# Mutating a minibinder against a MobA-like NTP transferase domain

The target was a MobA-like NTP transferase domain-containing protein from Micromonosporaceae.

Target sequence: MIILARGLGTRLRPVASGAHKTLEEVGGHPILSWILRELSTVTPTRIYLHLREPDADAARLAAAHMQPVEISVGPPTGYLPDVVDCARYGDRFTVVEADTVTHPGSLRNFLILADRIGASLDLCMGIAPAAANPIGPAVVVDEHGLVQAVSWTAAPTGLVPLGAWHWTRAMLSDAPAYAVRSTSIADYITWMISRGARVAAIAFPAGHNINTPADLAHARARVAAWTTLTERSTIA

Starting binder: MKLTIDEFLKKAKDPEFAKKIKKLFKKFSEEYDGEFDELVGRFIKLLRDENIELEPNLVDDEEFEKYFEFKELMKKFL

Predicted complex (target, then binder):
Amino acid sequence: MIILARGLGTRLRPVASGAHKTLEEVGGHPILSWILRELSTVTPTRIYLHLREPDADAARLAAAHMQPVEISVGPPTGYLPDVVDCARYGDRFTVVEADTVTHPGSLRNFLILADRIGASLDLCMGIAPAAANPIGPAVVVDEHGLVQAVSWTAAPTGLVPLGAWHWTRAMLSDAPAYAVRSTSIADYITWMISRGARVAAIAFPAGHNINTPADLAHARARVAAWTTLTERSTIA
Amino acid sequence: MKLTIDEFLKKAKDPEFAKKIKKLFKKFSEEYDGEFDELVGRFIKLLRDENIELEPNLVDDEEFEKYFEFKELMKKFL
């Protein structure tokens, strides 16, 4: 089961130009199109796209996808509560950030690996080098690949969350009560780890979370470099 | 300068320090979108650039209560 979540619930709000951020173009294609292309390589897949408001361009892209994509429109309820709401889809689900670009194939790899190992874990989460999300929280990972903390306040570790989270219903069991303390997913994950939850990190070698115009420009440059590298290797 | 949340809250009783922090937080909140709890975490990262290091242990109930007071103060600054 795969869920295209809103990045921040309100970040899928139409911008002044009338389009959701996931429709911004990177490498000549909407961010959503890059995500859907990767999802088409992983079957069977149930896909839910969460929007704050209806969007004709998002609906068109969803309808053109080889697998059914269901659009769920509704108000945001908070970051952690919005993830809890996704448990209505099943006991295990993957949240994919709709405002993030990742190196081709890496989201597919995350989905396959998380499905394989997720039954023995409470959560699998994507991580990347800090440049991919410079204002993100620090991720602390041990020598076995287990996440020990996701912290806004700790010193930088060079690693940040990126791209995807494979949740289990068991991992979310305390989330409704915890949301009184904080709606931060990072705070909740760290709290659950302190209570014995097992969280694995899965590396995204390259990507960028897109929050600002500067992020978008940086993401466009990174994707162009991927294409340029491929062109160089075919000079013969 | 490393500070506990308690030490920060004590310093924030000084009107000049409070005014500086309020100005920084308000400016930061206009530049970044997100839920308040995430905005506060990101602001703590920004404070490192101002040579202020806050590292609360949010899994400890006593430190979390102080962190809650910190968040209430930041709400006032908006």
């Amino acid at each position: 089961m795969i869920i295209l979540a809103r990045g921040l619930g309100t970040r899928l709000r139409p911008v002044a130009s009338g389009a959701h951020k996931t429709l911004e173009e990177v490498g000549g294609h909407p961010i959503l199109s890059w995500i859907l292309r990767e999802l088409s390589t992983v079957t069977p897949t149930r896909i839910y796209l969460h929007l704050r408001e209806p969007d004709a361009d998002a609906a068109r892209l969803a309808a053109a996808h080889m697998q059914p994509v269901e659009i769920s429109v509704g108000p945001p309820t908070g970051y952690l509560p919005d993830v809890v709401d996704c448990a209505r889809y099943g006991d295990r689900f993957t949240v994919v950030e709709a405002d993030t670009v990742t190196h081709p194939g890496s989201l597919r790899n995350f989905l396959i690996l998380a499905d394989r190992i997720g039954a023995s874990l409470d959560l699998c989460m994507g991580i990347a080098p800090a440049a991919a999300n410079p204002i993100g929280p620090a991720v602390v990972v041990d020598e076995h690949g287990l996440v020990q903390a996701v912290s806004w306040t700790a010193a930088p570790t060079g690693l940040v969350p990126l791209g995807a989270w494979h949740w289990t219903r068991a991992m979310l069991s305390d989330a409704p009560a915890y949301a009184v303390r904080s709606t931060s997913i990072a705070d909740y994950i760290t709290w659950m780890i302190s209570r014995g939850a097992r969280v694995a990190a899965i590396a995204f070698p390259a990507g960028h979370n897109i929050n600002t115009p500067a992020d978008l420009a940086h993401a466009r440059a990174r994707v162009a470099a991927w294409t340029t590298l491929t062109e160089r290797s075919t000079i013969a | 300068m490393k500070l506990t949340i308690d030490e920060f809250l004590k310093k924030a009783k000084d009107p000049e320090f409070a005014k500086k922090i309020k100005k920084l937080f308000k400016k930061f909140s206009e530049e970044y979108d997100g839920e308040f709890d995430e905005l506060v975490g990101r602001f703590i990262k920004l404070l490192r650039d101002e040579n202020i290091e806050l590292e609360p242990n949010l899994v400890d109930d006593e430190e979390f209560e102080k962190y809650f007071e910190f968040k209430e103060l930041m709400k006032k600054f908006l």

All structures and binding effects described here were computed, not measured.

## Helix 3 and its flanking loops

Modeling suggested that, with aspartate in place of Glu35 and lysine in place of Gly41, the binder lost affinity. Glu35, in a loop, had hydrogen-bonded to the target's Tyr79 and Thr183, while Gly41, in helix 3, had grazed target Trp152. Aspartate may have been too short, but the mutant could not be placed reliably.

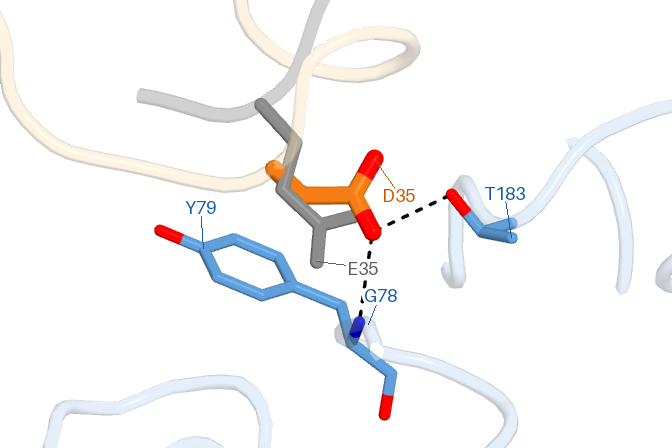
Aspartate in place of Glu35 near target Gly78, Tyr79 and Thr183, with the old side chain gray, the new one orange and target residues blue. In every panel, a dashed line is a polar contact in that particular model; the text goes by what most predictions agree on, which may be fewer bonds.

Arginine in place of Gly41 and methionine in place of Arg42 drew a prediction of weaker binding than the starting design. Arg42 had lain against the target's Ile135 and Trp152. The modeled complex was too uncertain to show which mutation mattered.

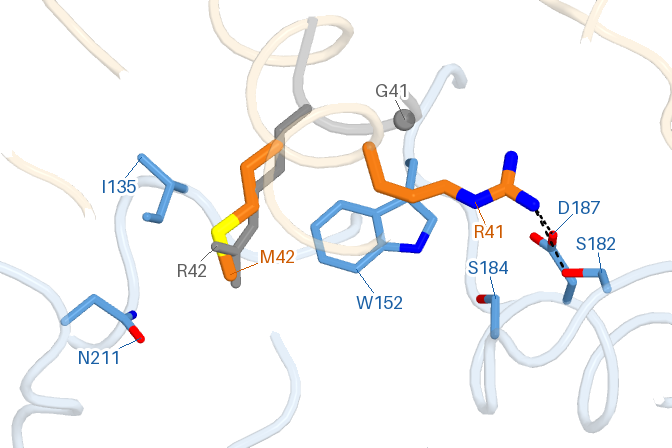
Arginine in place of Gly41 and methionine in place of Arg42, near target Ile135, Trp152 and Asp187.

For phenylalanine in place of Pro56, predicted binding was up, and the mutation was kept. Both residues touched the target's Thr153 from the loop after helix 3, but the ring may have covered it better. The binder's Phe28 also reached target Ile135, although some contacts elsewhere lapsed.

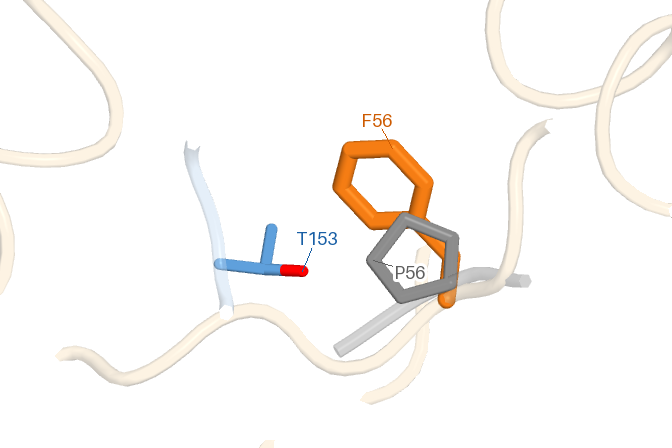
Phenylalanine in place of Pro56, beside target Thr153.

The next mutant had glutamate in place of Tyr32 and alanine in place of Glu38. It was predicted to bind far more weakly than the best design so far. Tyr32 had rested on the target's Asn211, and Glu38 on its Tyr79 and Trp152. Both mutations removed packing surface, a plausible cause, though no dependable structure emerged.

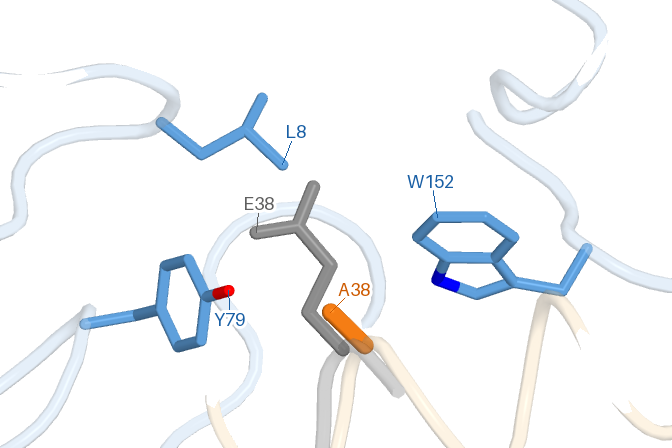
Alanine in place of Glu38, near target Leu8, Tyr79 and Trp152.

With methionine in place of Val59, binding would probably be compromised. Valine, in the loop after helix 3, had sat against the target's Ser194, which methionine only brushed. In this setting, the longer chain apparently found no snug fit.

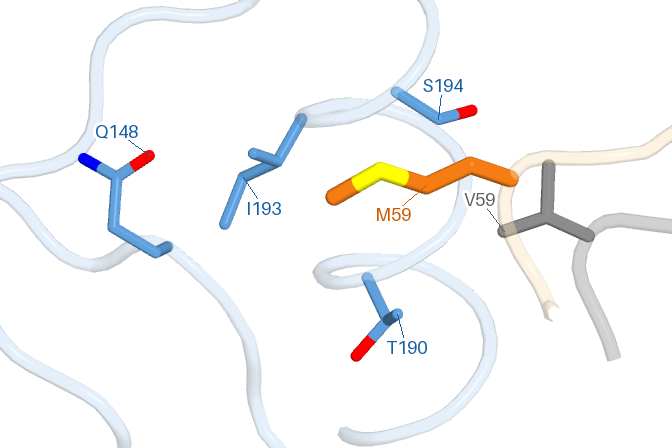
Methionine in place of Val59, near target Thr190, Ile193 and Ser194.

The predicted outcome of tyrosine in place of Asp37 and tryptophan in place of Glu38 was a large loss. Asp37 had hydrogen-bonded to the target's Thr183, and Glu38 had leaned on its Tyr79 and Trp152. The bulky rings may have crowded this surface, but the binder's position was unresolved.

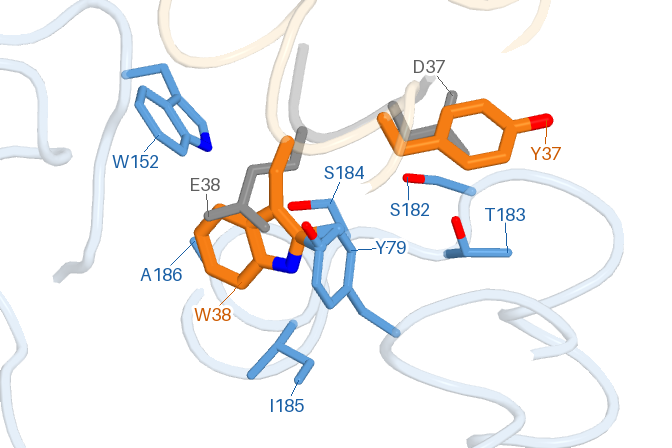
Tyrosine in place of Asp37 and tryptophan in place of Glu38, near target Tyr79, Trp152 and Thr183.

Modeling suggested that, with glutamate in place of Asp37 and lysine in place of Gly41, the binder gained affinity, and both were carried forward. Glu37 hydrogen-bonded to the target's Ser182 instead of Thr183. Lys41 filled the space beside target Trp152 and formed a salt bridge with target Asp187, perhaps offsetting Glu37's closeness to that same acid. Lys41 had fared worse alongside Asp35, so neither mutation could take sole credit.

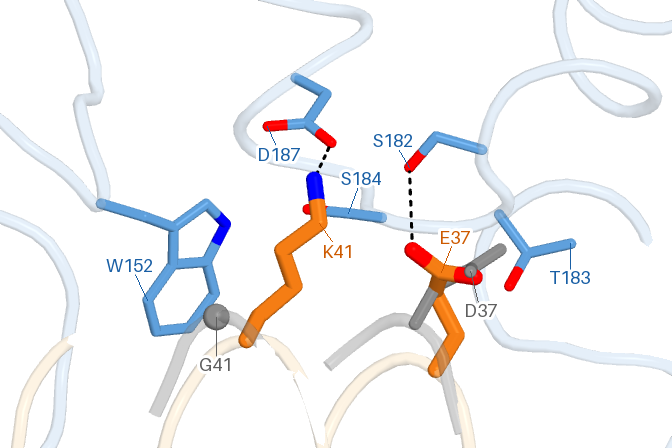
Glutamate in place of Asp37 and lysine in place of Gly41, near target Trp152, Ser182 and Asp187.

Isoleucine in place of Glu35 and glutamate in place of Arg48 drew a prediction of far weaker binding. Glu35 had been nestled against the target's Pro76 and Tyr79, and Arg48, in helix 3, had hydrogen-bonded to the backbone of target Thr153. Glutamate could not normally donate that bond, although the mutant's placement was too doubtful to confirm a cause.

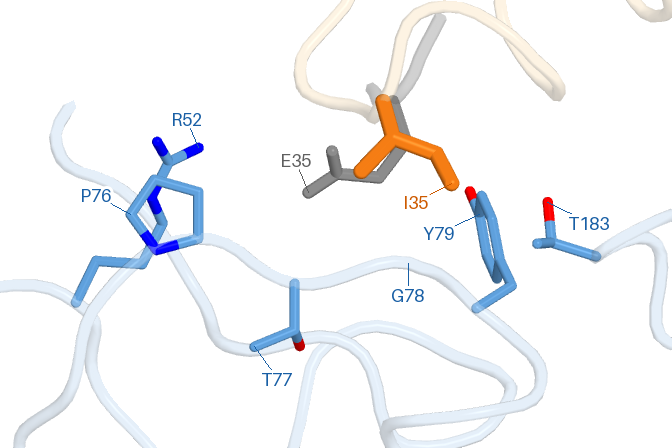
Isoleucine in place of Glu35, near target Arg52, Pro76 and Tyr79.

For valine in place of Arg42, predicted binding was down. Valine still touched the target's Ile135 and Trp152, but lost arginine's hydrogen bonds to target Asn133 and the Ile135 backbone. This position seemed to need polar reach as well as packing.

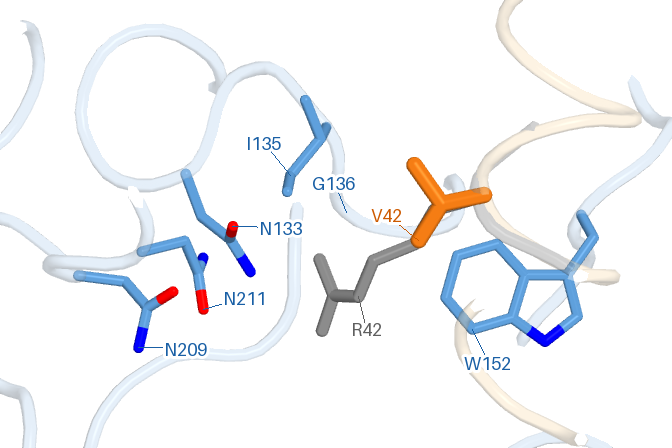
Valine in place of Arg42, near target Asn133, Ile135 and Trp152.

A mutant with isoleucine in place of Phe56 was predicted to bind more weakly than the best design so far. Contact with the target's Thr153 persisted, so the contacts explained little. With proline also ranking below phenylalanine, a broad, flat ring seemed the best fit.

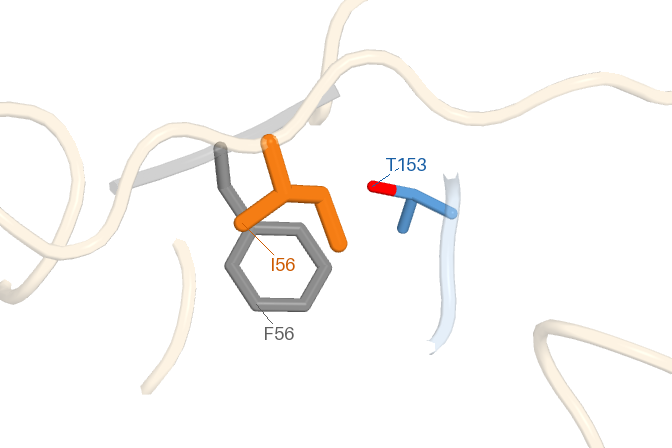
Isoleucine in place of Phe56, beside target Thr153.

With arginine in place of Glu38 and glutamate in place of Asp60, binding would probably suffer. Arg38 still met the target's Tyr79, and loop position 60 made no lasting contact with either side chain. The binder's Phe28, Tyr32 and Leu58 lost contacts, hinting that the charge reversal had shifted the interface.

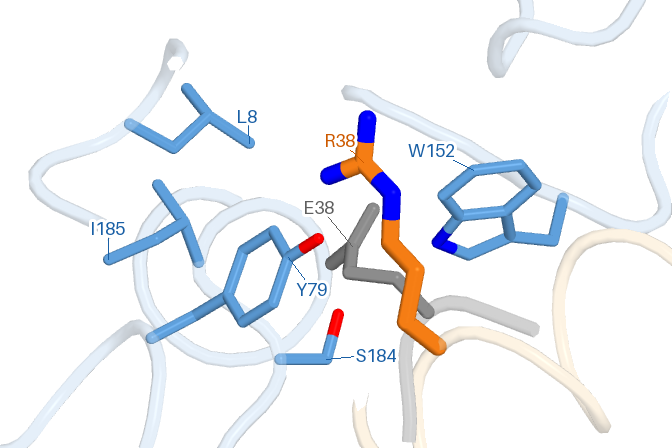
Arginine in place of Glu38, near target Tyr79 and Trp152.

The predicted outcome of aspartate in place of Glu38 and glutamine in place of Arg42 was a steep loss. Both shorter residues kept their packing partners, but Gln42, like valine, missed the hydrogen bonds to the target's Asn133 and Ile135. Phe28 and Tyr32 of the binder again lost contacts. The loss could not be apportioned between the mutations.

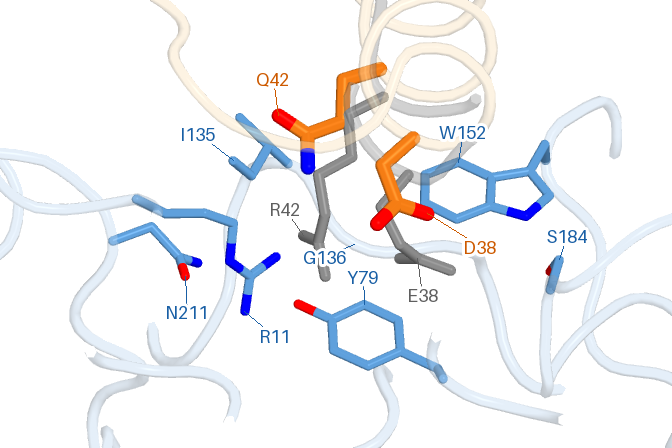
Aspartate in place of Glu38 and glutamine in place of Arg42, near target Tyr79, Ile135 and Trp152.

## The loops at either end of helix 3

Modeling suggested that, with leucine in place of Gly34 and methionine in place of Val59, the binder gained affinity, and both were kept. Where glycine had made no steady contact, Leu34 lightly touched the target's Arg6, Tyr79, Ile135 and Asn211. Val59 had by then lain against target Trp191, and methionine extended that contact to Tyr178 and Arg181. Since methionine had been unfavorable in an earlier design, its fit probably depended on the other mutations.

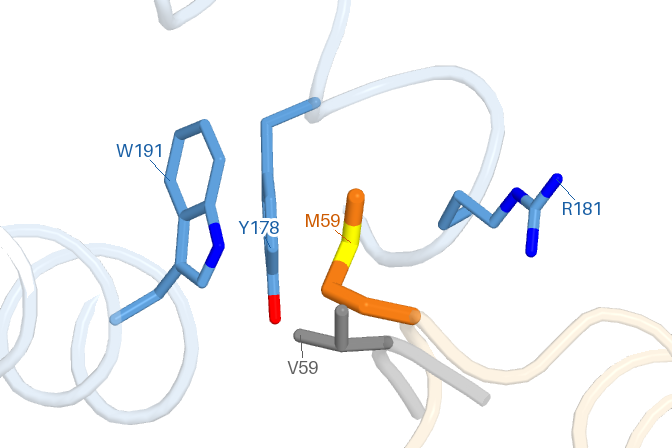
Methionine in place of Val59, near target Tyr178, Arg181 and Trp191.

Glycine in place of Asp33 drew a prediction of weaker binding. This loop aspartate had formed a salt bridge with the target's Arg13 and a backbone hydrogen bond to its Arg6. Glycine managed only a backbone bond to Arg13, so the missing charge pair was a likely cause.

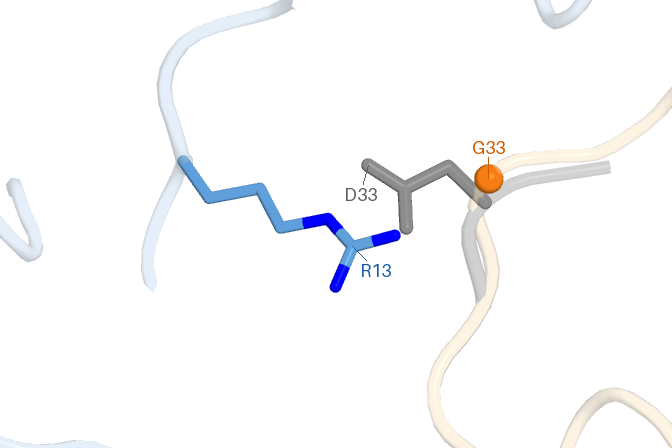
Glycine in place of Asp33, beside target Arg13.

## Helix 3 and the loop leading into it

For valine in place of Leu46 and phenylalanine in place of Arg48, predicted binding was sharply down. Neither residue at position 46 held a steady target contact. Arg48 had hydrogen-bonded to the backbone of target Thr153 and lain against Ala155, whereas phenylalanine only leaned on target Pro156. Losing that bond may have mattered, as may valine's poorer fit in helices.

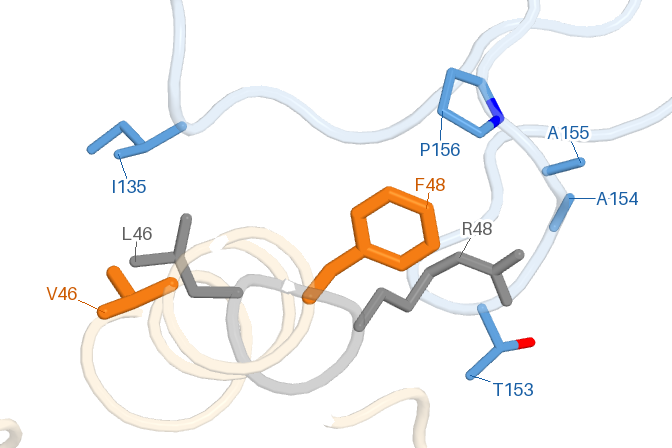
Valine in place of Leu46 and phenylalanine in place of Arg48, near target Ile135, Thr153 and Pro156.

A mutant with arginine in place of Glu35 was predicted to bind far more weakly than the best design so far. Glutamate had formed a salt bridge with the target's Arg52, despite lying near its Asp82. Arginine still packed against target Tyr79 but lost the bridge, suggesting that Arg52 was the more important charge to complement.

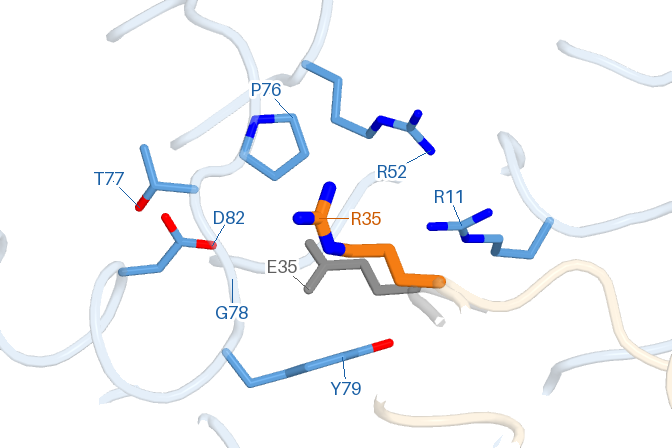
Arginine in place of Glu35, near target Arg52, Tyr79 and Asp82.

## The interface as a whole

The best design overall carried Leu34, Glu37, Lys41, Phe56 and Met59. Its interface was modeled with confidence, and its predicted binding was far better than the starting design's.

Final binder: MKLTIDEFLKKAKDPEFAKKIKKLFKKFSEEYDLEFEELVKRFIKLLRDENIELEFNLMDDEEFEKYFEFKELMKKFL

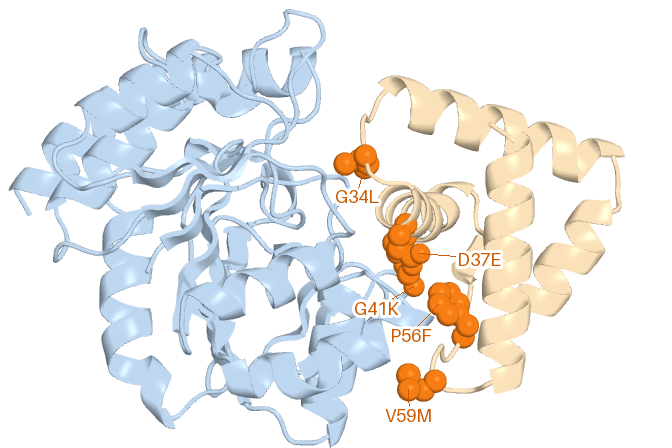
The final complex, with the target pale blue, the binder pale orange and the mutated side chains as orange spheres.

The predictions favored acids in the binder's loop before helix 3, with Asp33 facing target Arg13 and Glu35 facing target Arg52. Along the helix, they favored long, positively charged side chains: Lys41 (introduced with Glu37) against target Trp152 and Asp187, Arg42 at target Ile135, and Arg48 at the target's Thr153 backbone. In the following loop, they favored an aromatic ring at position 56 over target Thr153. Methionine at 59, against target Tyr178, Arg181 and Trp191, was favored only in a design that also carried Leu34, Glu37 and Lys41.

The predictions disfavored removing the charge at binder position 33, reversing it at 35, or shortening Arg42. Every mutant that replaced Glu38 or Arg48 also fared worse, although each carried a second mutation.